The target is a single-stranded DNA-binding protein from an unclassified Clostridium: MNEVFIIGKIITEVKFNFILKSKHISVSRFKIMTVYDKQEINITAYDEMADYVYVNIKQGNFVMINGYLKNDGVVLKDIEKKII
The binder is an antibody Fv, with its heavy chain (HC) and light chain (LC) each numbered sequentially, and its starting sequence is: VH: QVQLVESGGGVVQPGRSLRLSCAASGFTFSDFAMHWVRQAPGKGLEWVAVMGPKGTIKDYVDSVKGRFTISRDNSKNTLYLQMNRLRAEDTAVYYCARLFPGVDDDDDDDDDDDEDVWGQGTTVTVSS VL: DIQMTQSPSSLSASVGDRVTITCRASQGIGNYLGWYQQKPGKAPKRLIYAASNLDSGVPSRFSGSGSGTEFTLTISSVQPEDFVTYYCLQYYESKVTFGGGTKVEIK

This is the structural model for those sequences.
Amino acid sequence: MNEVFIIGKIITEVKFNFILKSKHISVSRFKIMTVYDKQEINITAYDEMADYVYVNIKQGNFVMINGYLKNDGVVLKDIEKKII
Amino acid sequence: QVQLVESGGGVVQPGRSLRLSCAASGFTFSDFAMHWVRQAPGKGLEWVAVMGPKGTIKDYVDSVKGRFTISRDNSKNTLYLQMNRLRAEDTAVYYCARLFPGVDDDDDDDDDDDEDVWGQGTTVTVSS
Amino acid sequence: DIQMTQSPSSLSASVGDRVTITCRASQGIGNYLGWYQQKPGKAPKRLIYAASNLDSGVPSRFSGSGSGTEFTLTISSVQPEDFVTYYCLQYYESKVTFGGGTKVEIK
Repeated sequence: MNEVFIIGKIITEVKFNFILKSKHISVSRFKIMTVYDKQEINITAYDEMADYVYVNIKQGNFVMINGYLKNDGVVLKDIEKKII
Repeated sequence: QVQLVESGGGVVQPGRSLRLSCAASGFTFSDFAMHWVRQAPGKGLEWVAVMGPKGTIKDYVDSVKGRFTISRDNSKNTLYLQMNRLRAEDTAVYYCARLFPGVDDDDDDDDDDDEDVWGQGTTVTVSS
Repeated sequence: DIQMTQSPSSLSASVGDRVTITCRASQGIGNYLGWYQQKPGKAPKRLIYAASNLDSGVPSRFSGSGSGTEFTLTISSVQPEDFVTYYCLQYYESKVTFGGGTKVEIK
């Protein structure tokens, strides 16, 4: 099993791009800082999740995420904005 | 042959509107994000707007946000730029472009679809 | 948004000279950088993608290097047709950004 759950603050702008010649068509990249141990983690989202994040998520938001651990960060599966 | 042809430029007074068109041929238009890029006389290149392949995701340079609308009709292989409330600083040659940076994480593709494609440009002059 | 600072804004060279143009990004962009050539009255033409990969049909005298925030375009032996304007472009995000351009002039 390769799944992580993180609560953190978005500390960068969401960087969005379209991808060509991939099984994916779009990508969003951002960084979160975890609330408990203050770790900075790179998050990557693809396709509908990338589009959703680009439209709805801003720097400074608090979020709960789950995703899959990769060498250079987490690939996003789900995200929920939290009002704190 | 892969080609982009812009049209719809002209001379207009400040506050007026123009609609630019970009006709695409020689490639599967609906697979690609498309861009508008402009160049004021004697100046450098400035990105203006992007439209995603499906026509749902779009974004703009701040100076045109709220005044310009990018759109596409994939059944007609055509990209559009609706320019409202035009200002003198919008005077430029407007290029339609398919900007392709390469694939993100697939490197087994060796297709000519990887190339950038630019139109010849259409001139917009905003003057009293 | 990502700012691209290109230098110099112009330079003079003789045929056969080595020419170097630089771009600096305001934040890391990996290797998502292109180099473009523009002749007067024409649309830009891409020379280099992914910081260092030559496009098909681009002469081998052109080369690109760098990653992250600092990038260079080098022309090893400039030819008469190379005295035109060059731009870098970041495409790390869909809101792409051009450098200010470098006009290469004959000495």
Structures and outcomes alike were computed, not measured: the effects described here are likely, but remain unverified predictions from a structural model.

The first variant, HC A33V + LC E93Q, was compared with the starting design as the template. Predicted binding was weaker, so the template stayed. In the template, HC A33 in CDR-H1 sat against target F18, while LC E93 in CDR-L3 formed a salt bridge with target K15. The variant gave no reliable model of either new side chain. Valine's extra bulk beside F18 may have fitted poorly, but the pair does not show which mutation mattered.

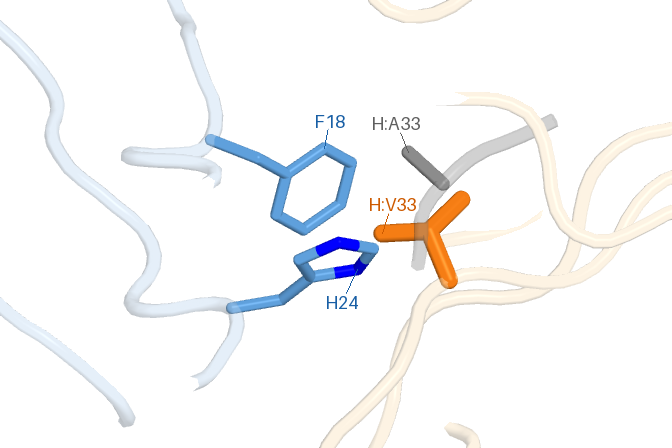
HC A33V is shown near target F18 and H24, with the old side chain in gray, the new one in orange and the target in blue. In every panel, a dashed line is a polar contact in that particular model; a bond that most other predictions lack is treated as absent in the text.

The second variant was HC D31V + LC S94W. It ranked lower than the template, which was kept. HC D31, in CDR-H1, had no steady contact to lose. LC S94, in CDR-L3, touched target F16 and F18 and hydrogen-bonded to the F16 backbone through both its own backbone and its side chain. The new contacts could not be modelled reliably. Tryptophan is far larger than serine and may not have fitted there, though the two mutations were not separated.

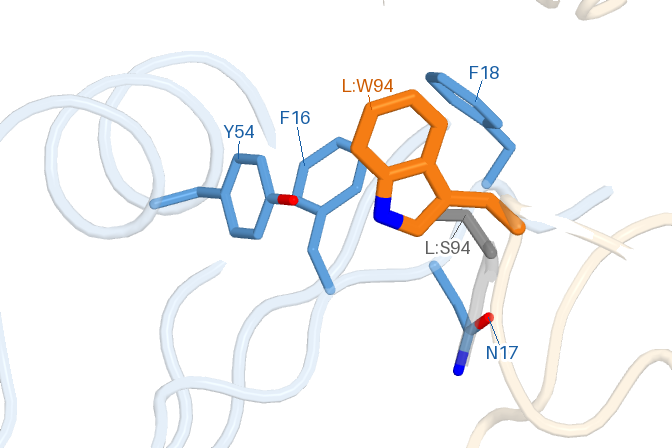
LC S94W is shown with target F16, N17, F18 and Y54.

LC S94T was then tried alone. Predicted binding was essentially unchanged, and the template stayed. Threonine kept the backbone-to-backbone hydrogen bond with target F16 and still touched that residue, but lost the side-chain hydrogen bond and the contact with F18. Threonine is only slightly larger than serine and also carries a hydroxyl, which may be why the swap was tolerated.

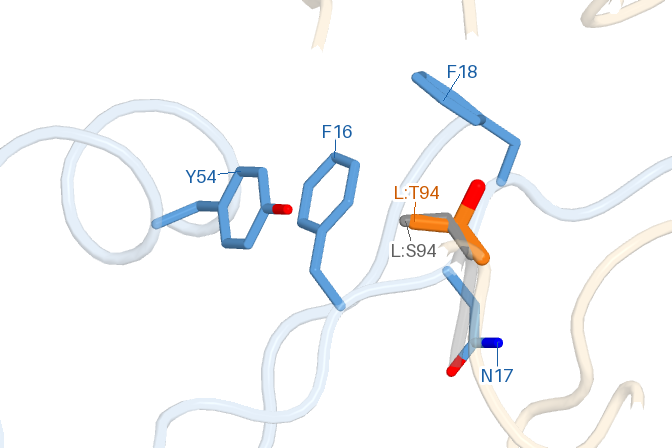
LC S94T is shown with target F16, N17, F18 and Y54.

HC V103L changed a residue in CDR-H3. The variant ranked level with the template, which was not replaced. V103 had made only a glancing contact with target L20. The leucine rested on target N17 and gained a backbone-to-backbone hydrogen bond with F18. These extra contacts brought no predicted gain, and the model does not show why.

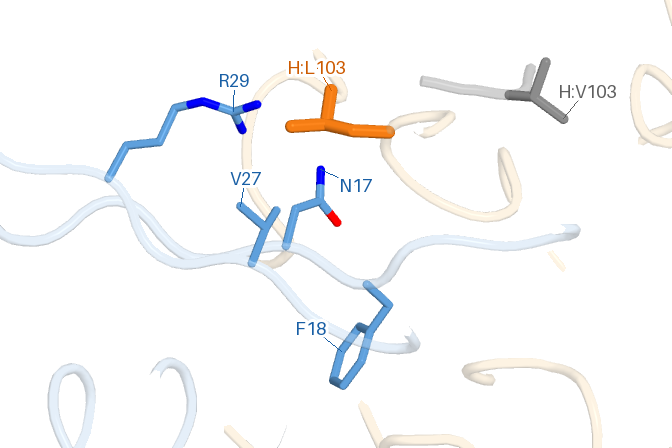
HC V103L is shown with target N17, F18, V27 and R29, the old binder laid onto the new pose.

The same heavy-chain position changed again in HC V103I + LC Y92D. Predicted binding was improved, and this variant became the template. I103 made only slight contacts, with target N17 and F18. In CDR-L3, Y92 had lain against target K15 and hydrogen-bonded to N17 through its backbone. D92 kept both interactions and added a salt bridge with K15. Pairing an acid with a lysine is a plausible source of the gain, but the contribution of I103 was not isolated.

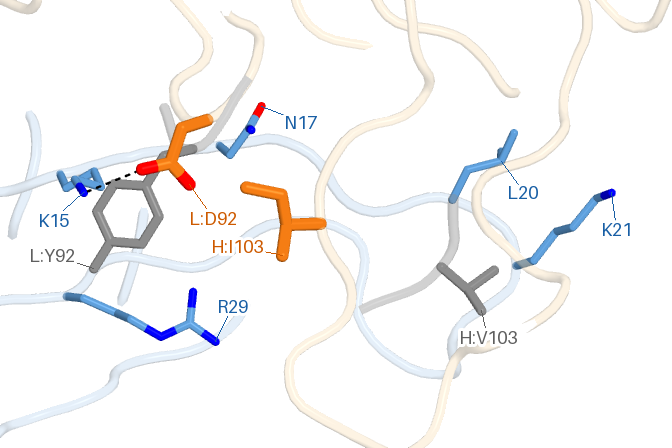
LC Y92D and HC V103I are shown with target K15, N17, L20, K21 and R29.

HC P101M + LC D92Y paired a CDR-H3 mutation with the return of tyrosine at LC 92. Predicted binding was reduced, and the template was retained. M101 lightly touched target F18 and L20, where P101 had made no steady contact, and HC D104 gained a hydrogen bond to target S22. Y92 still lay against K15 and kept its backbone bond to N17, but the salt bridge was gone. Loss of that charge pairing may have outweighed the gains, although M101 could also have contributed.

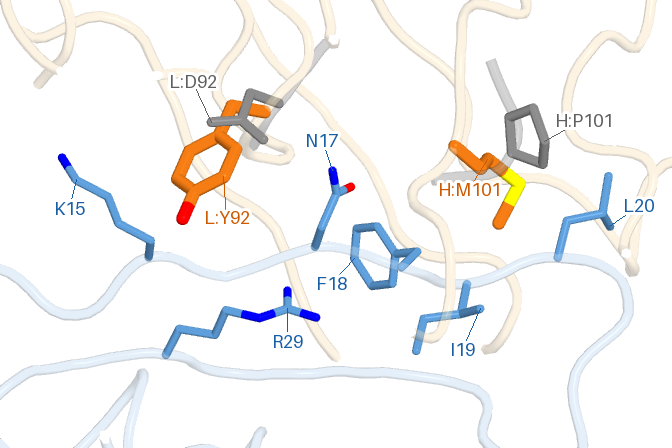
LC D92Y and HC P101M are shown with target K15, N17, F18, I19, L20 and R29.

In LC D92W + LC E93M, two neighboring CDR-L3 residues changed together. Predicted binding was about the same, so the template stayed. W92 lost the salt bridge but still covered target K15, with backbone hydrogen bonds to K15 and N17. E93 had only grazed K15, F16 and N17; M93 lay against E13 and K15. Nearby, LC S94 gained a hydrogen bond to the F18 backbone but lost its contact with F16, and LC Y91 lost its backbone bond to N17. New nonpolar contact may have offset the lost charge pairing.

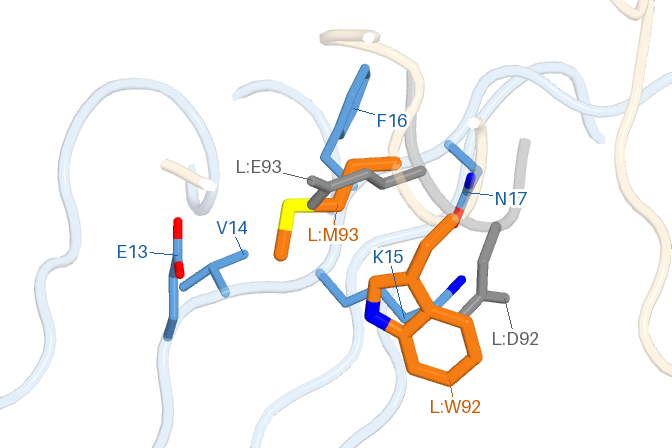
LC D92W and LC E93M are shown with target E13, V14, K15, F16 and N17.

HC D59W + LC K95F joined mutations in CDR-H2 and CDR-L3. Predicted binding was much weaker, and the template was kept. W59 preserved the hydrogen bond of D59 to target Y54 and also lay against that residue, while HC P53 gained contact with I25. K95 had only brushed Y54, and F95 made no steady contact. Elsewhere, the light chain lost the backbone bonds of D1 to E13 and Y91 to N17, and the contact of D92 with K15. The bulky tryptophan may have shifted the binder, but the pair leaves the cause open.

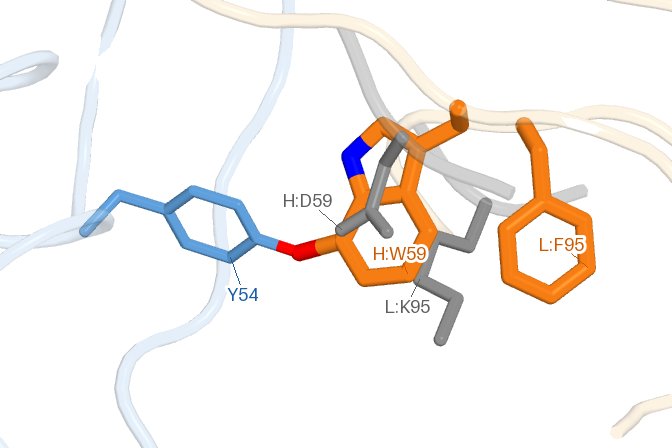
HC D59W is shown with target Y54 in a close-up of the variant that also carried LC K95F.

HC I57A + HC D59L changed two CDR-H2 residues. The variant ranked far lower, leaving the template in place. I57 had touched target F16, F18, D51 and Y54; A57 reached only F18. L59 lost the hydrogen bond to Y54 but gained contact with F16, F18 and Y54. LC Y91 also lost its backbone bond to N17. Alanine is probably too small to fill the space left by isoleucine, though the loss of D59 may have added to the damage.

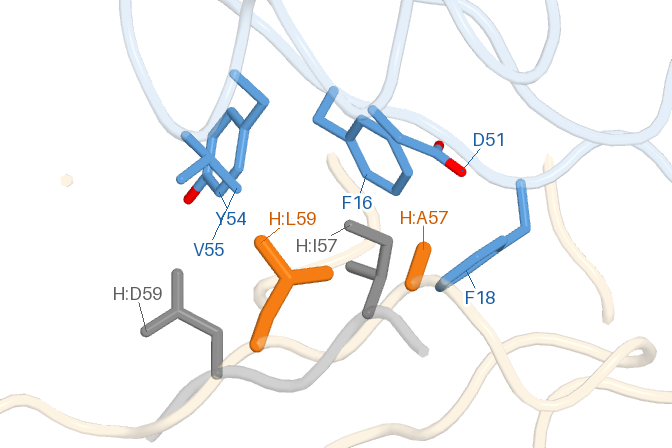
HC I57A and HC D59L are shown with target F16, F18, D51, Y54 and V55.

HC D31W was a single mutation in CDR-H1. Its predicted binding matched that of the template, which remained in use. D31 had only grazed target L20, and W31 made no steady contact. With so little interaction before or after, a large change in side-chain size probably had little to act on.

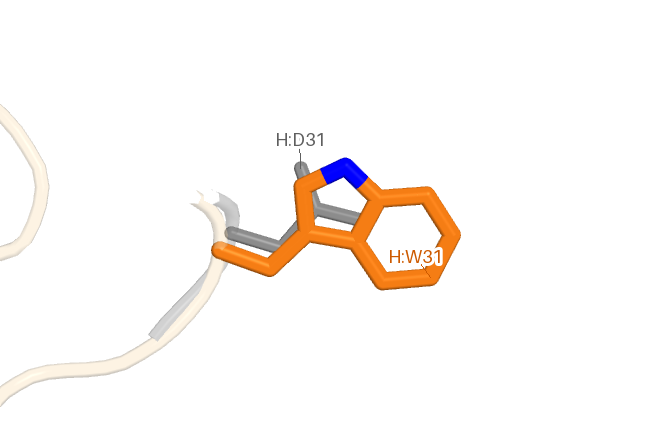
HC D31W is shown, with no target residue close enough to be drawn.

LC E93I replaced an acidic CDR-L3 residue with a nonpolar one. Predicted binding was stronger, and the variant became the template. E93 had only lightly touched target K15, F16 and N17, whereas I93 rested on K15. The model also gained a hydrogen bond from HC D105 to S22 and backbone hydrogen bonds from LC G28 to K15 and LC D92 to R29. As this mutation stood alone, the gain can be assigned to it; nonpolar contact with the carbon chain of K15 may have helped.

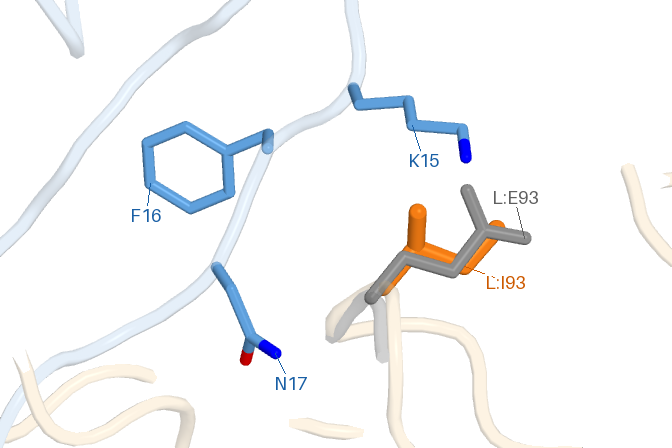
LC E93I is shown with target K15, F16 and N17.

LC S94T was tested again, now on the new template. Predicted binding was once more unchanged, and the template stayed. T94 kept the backbone-to-backbone hydrogen bond with target F16 and the contacts with F16 and F18, adding one with N17. LC D1 also came close to E13, placing two acids near each other. The similar size of serine and threonine again fits the small effect.

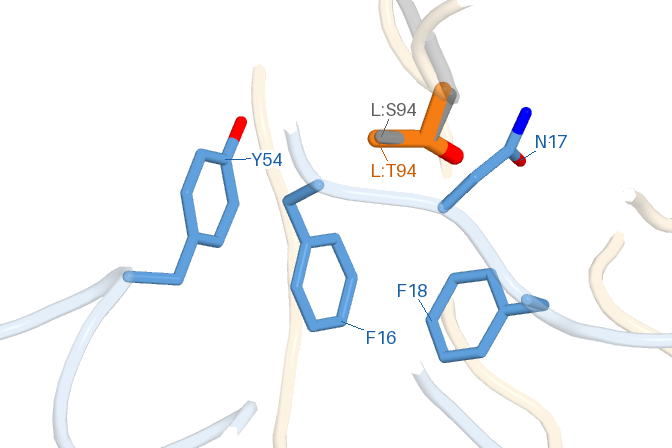
LC S94T is shown with target F16, N17, F18 and Y54.

LC S94R put a long, positively charged side chain at the same position. Predicted binding was much weaker, and the template was retained. S94 had bonded to the backbone of target F16 and touched F16 and F18; no dependable contacts could be assigned to R94. Its size and charge probably suit a site beside two phenylalanines poorly.

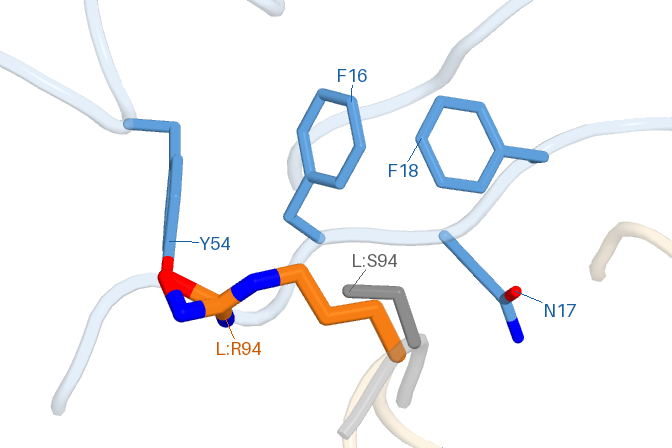
LC S94R is shown with target F16, N17, F18 and Y54.

HC I57L + LC Y91F altered one residue in CDR-H2 and one in CDR-L3. The variant ranked far lower, and the template stayed. I57 had touched target F16, F18, D51 and Y54, while Y91 had hydrogen-bonded to N17 through its backbone. Neither replacement was modelled reliably. Leucine is nonpolar like isoleucine but branches differently, so shape may matter at HC 57; the effect of Y91F cannot be separated.

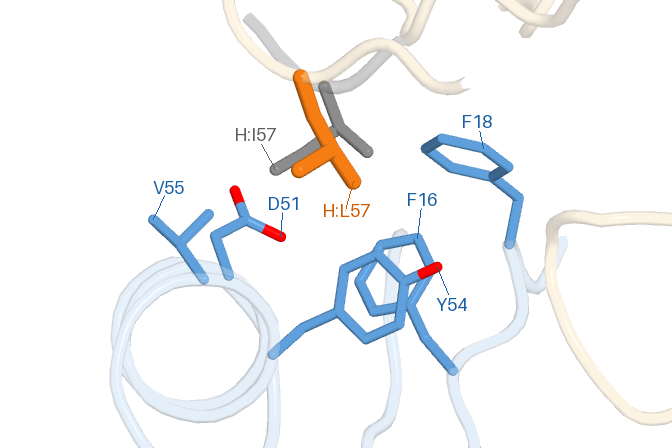
HC I57L is shown with target F16, F18, D51, Y54 and V55.

HC D31S + HC I57V combined mutations in CDR-H1 and CDR-H2. Predicted binding was weaker, and the template did not change. Neither D31 nor S31 made steady contact. V57 still touched all four target residues met by I57: F16, F18, D51 and Y54. Three hydrogen bonds disappeared elsewhere: HC D105 to S22, LC G28 to K15 and LC D92 to R29. Valine is slightly smaller than isoleucine and may have filled the site less well, but the pair does not prove it.

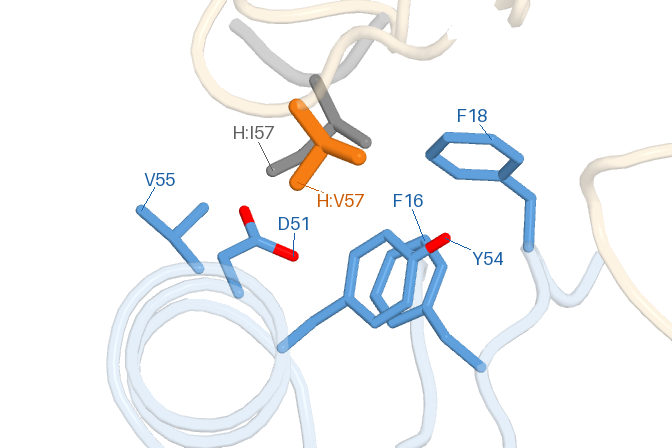
HC I57V is shown with target F16, F18, D51, Y54 and V55.

LC D92K reversed the charge at a CDR-L3 position. Predicted binding was reduced, so the template was kept. D92 had formed salt bridges with target K15 and R29 and backbone hydrogen bonds to N17 and R29. K92 retained only the backbone bond to N17. LC Q27 gained a hydrogen bond to K15, while LC G28 lost its own. Placing a positive charge near K15 and R29 probably caused repulsion where there had been attraction.

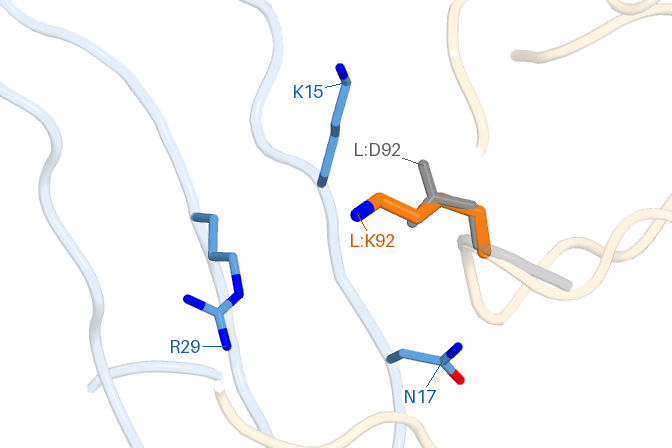
LC D92K is shown with target K15, N17 and R29.

HC D113Y + LC S94T brought threonine back at LC 94 alongside a CDR-H3 mutation. Predicted binding was improved, and this variant became the template. D113 had made no steady contact; Y113 lightly touched target K21. T94 kept its backbone-to-backbone bond with F16 and contacted F16, N17 and F18. Since S94T alone had made no difference on the same template, D113Y or the combination probably accounts for the gain, though the slight contact with K21 explains little of it.

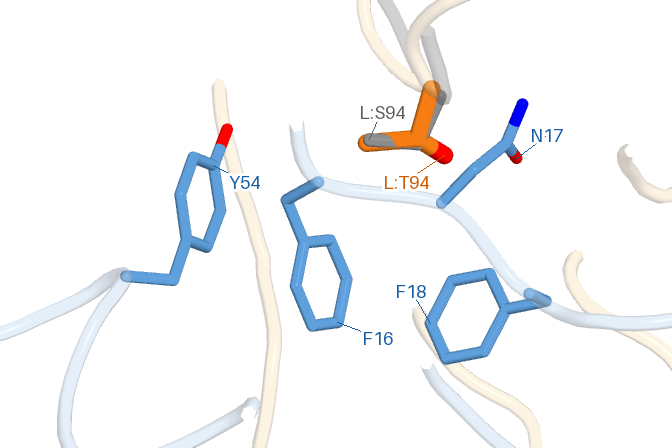
LC S94T is shown with target F16, N17, F18 and Y54.

HC I57R + HC I103W changed CDR-H2 and CDR-H3 together. Predicted binding was much weaker, and the template stayed. R57 still touched target F16, F18 and D51 but lost Y54. I103 had lain against V27 and R29, with backbone-to-backbone hydrogen bonds to F18 and L20. W103 touched K15, N17, V27 and R29, but both backbone bonds were lost. A charged side chain beside F16 and F18 is a plausible cost, as is the bulk of tryptophan; the two were not tested apart.

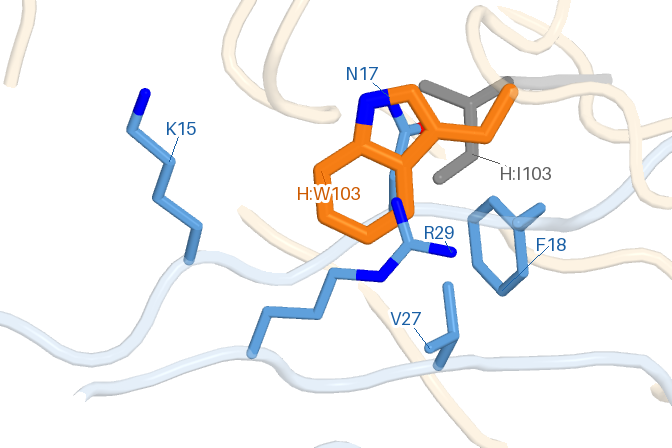
HC I103W is shown with target K15, N17, F18, V27 and R29.

The best design overall therefore carried HC V103I + HC D113Y + LC Y92D + LC E93I + LC S94T, and its predicted binding was much stronger than that of the starting design: VH: QVQLVESGGGVVQPGRSLRLSCAASGFTFSDFAMHWVRQAPGKGLEWVAVMGPKGTIKDYVDSVKGRFTISRDNSKNTLYLQMNRLRAEDTAVYYCARLFPGIDDDDDDDDDYDEDVWGQGTTVTVSS VL: DIQMTQSPSSLSASVGDRVTITCRASQGIGNYLGWYQQKPGKAPKRLIYAASNLDSGVPSRFSGSGSGTEFTLTISSVQPEDFVTYYCLQYDITKVTFGGGTKVEIK

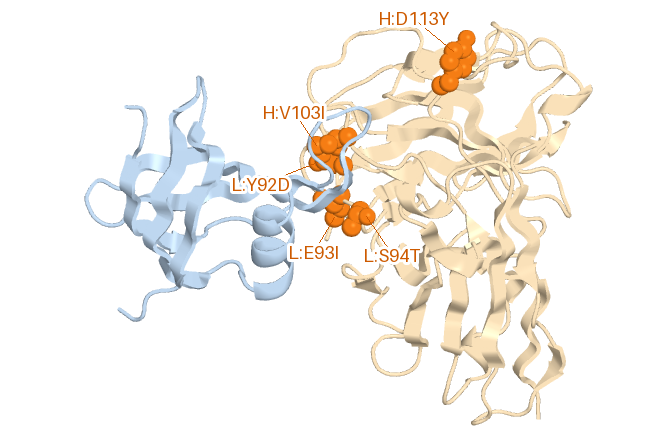
The whole final complex is shown with the target in pale blue, the binder in pale orange and the side chains that differ from the start as orange spheres.

For this target, the predictions favor a nonpolar CDR-H2 residue against F16, F18, D51 and Y54. Isoleucine at HC 57 was never bettered: alanine, valine, leucine and arginine all came in weaker variants, though always with a second mutation. Keeping HC D59, which hydrogen-bonds to Y54, is also the safer choice, with the same caveat. At HC 103, isoleucine fits the best design, where its backbone bonds to F18 and L20; leucine was neutral, and tryptophan appeared only in a much weaker pair.

In CDR-L3, the basic K15 and R29 favor an acid at LC 92, and lysine there is best avoided. Tryptophan was tolerated alongside E93M. Isoleucine at LC 93 was the clearest single gain. LC 94 wants a small side chain, either serine or threonine; arginine was strongly disfavored, and tryptophan also came in a weaker variant. HC 31 offers little to build on, since even tryptophan alone changed nothing. Tyrosine at HC 113 is worth keeping, although its separate effect remains untested.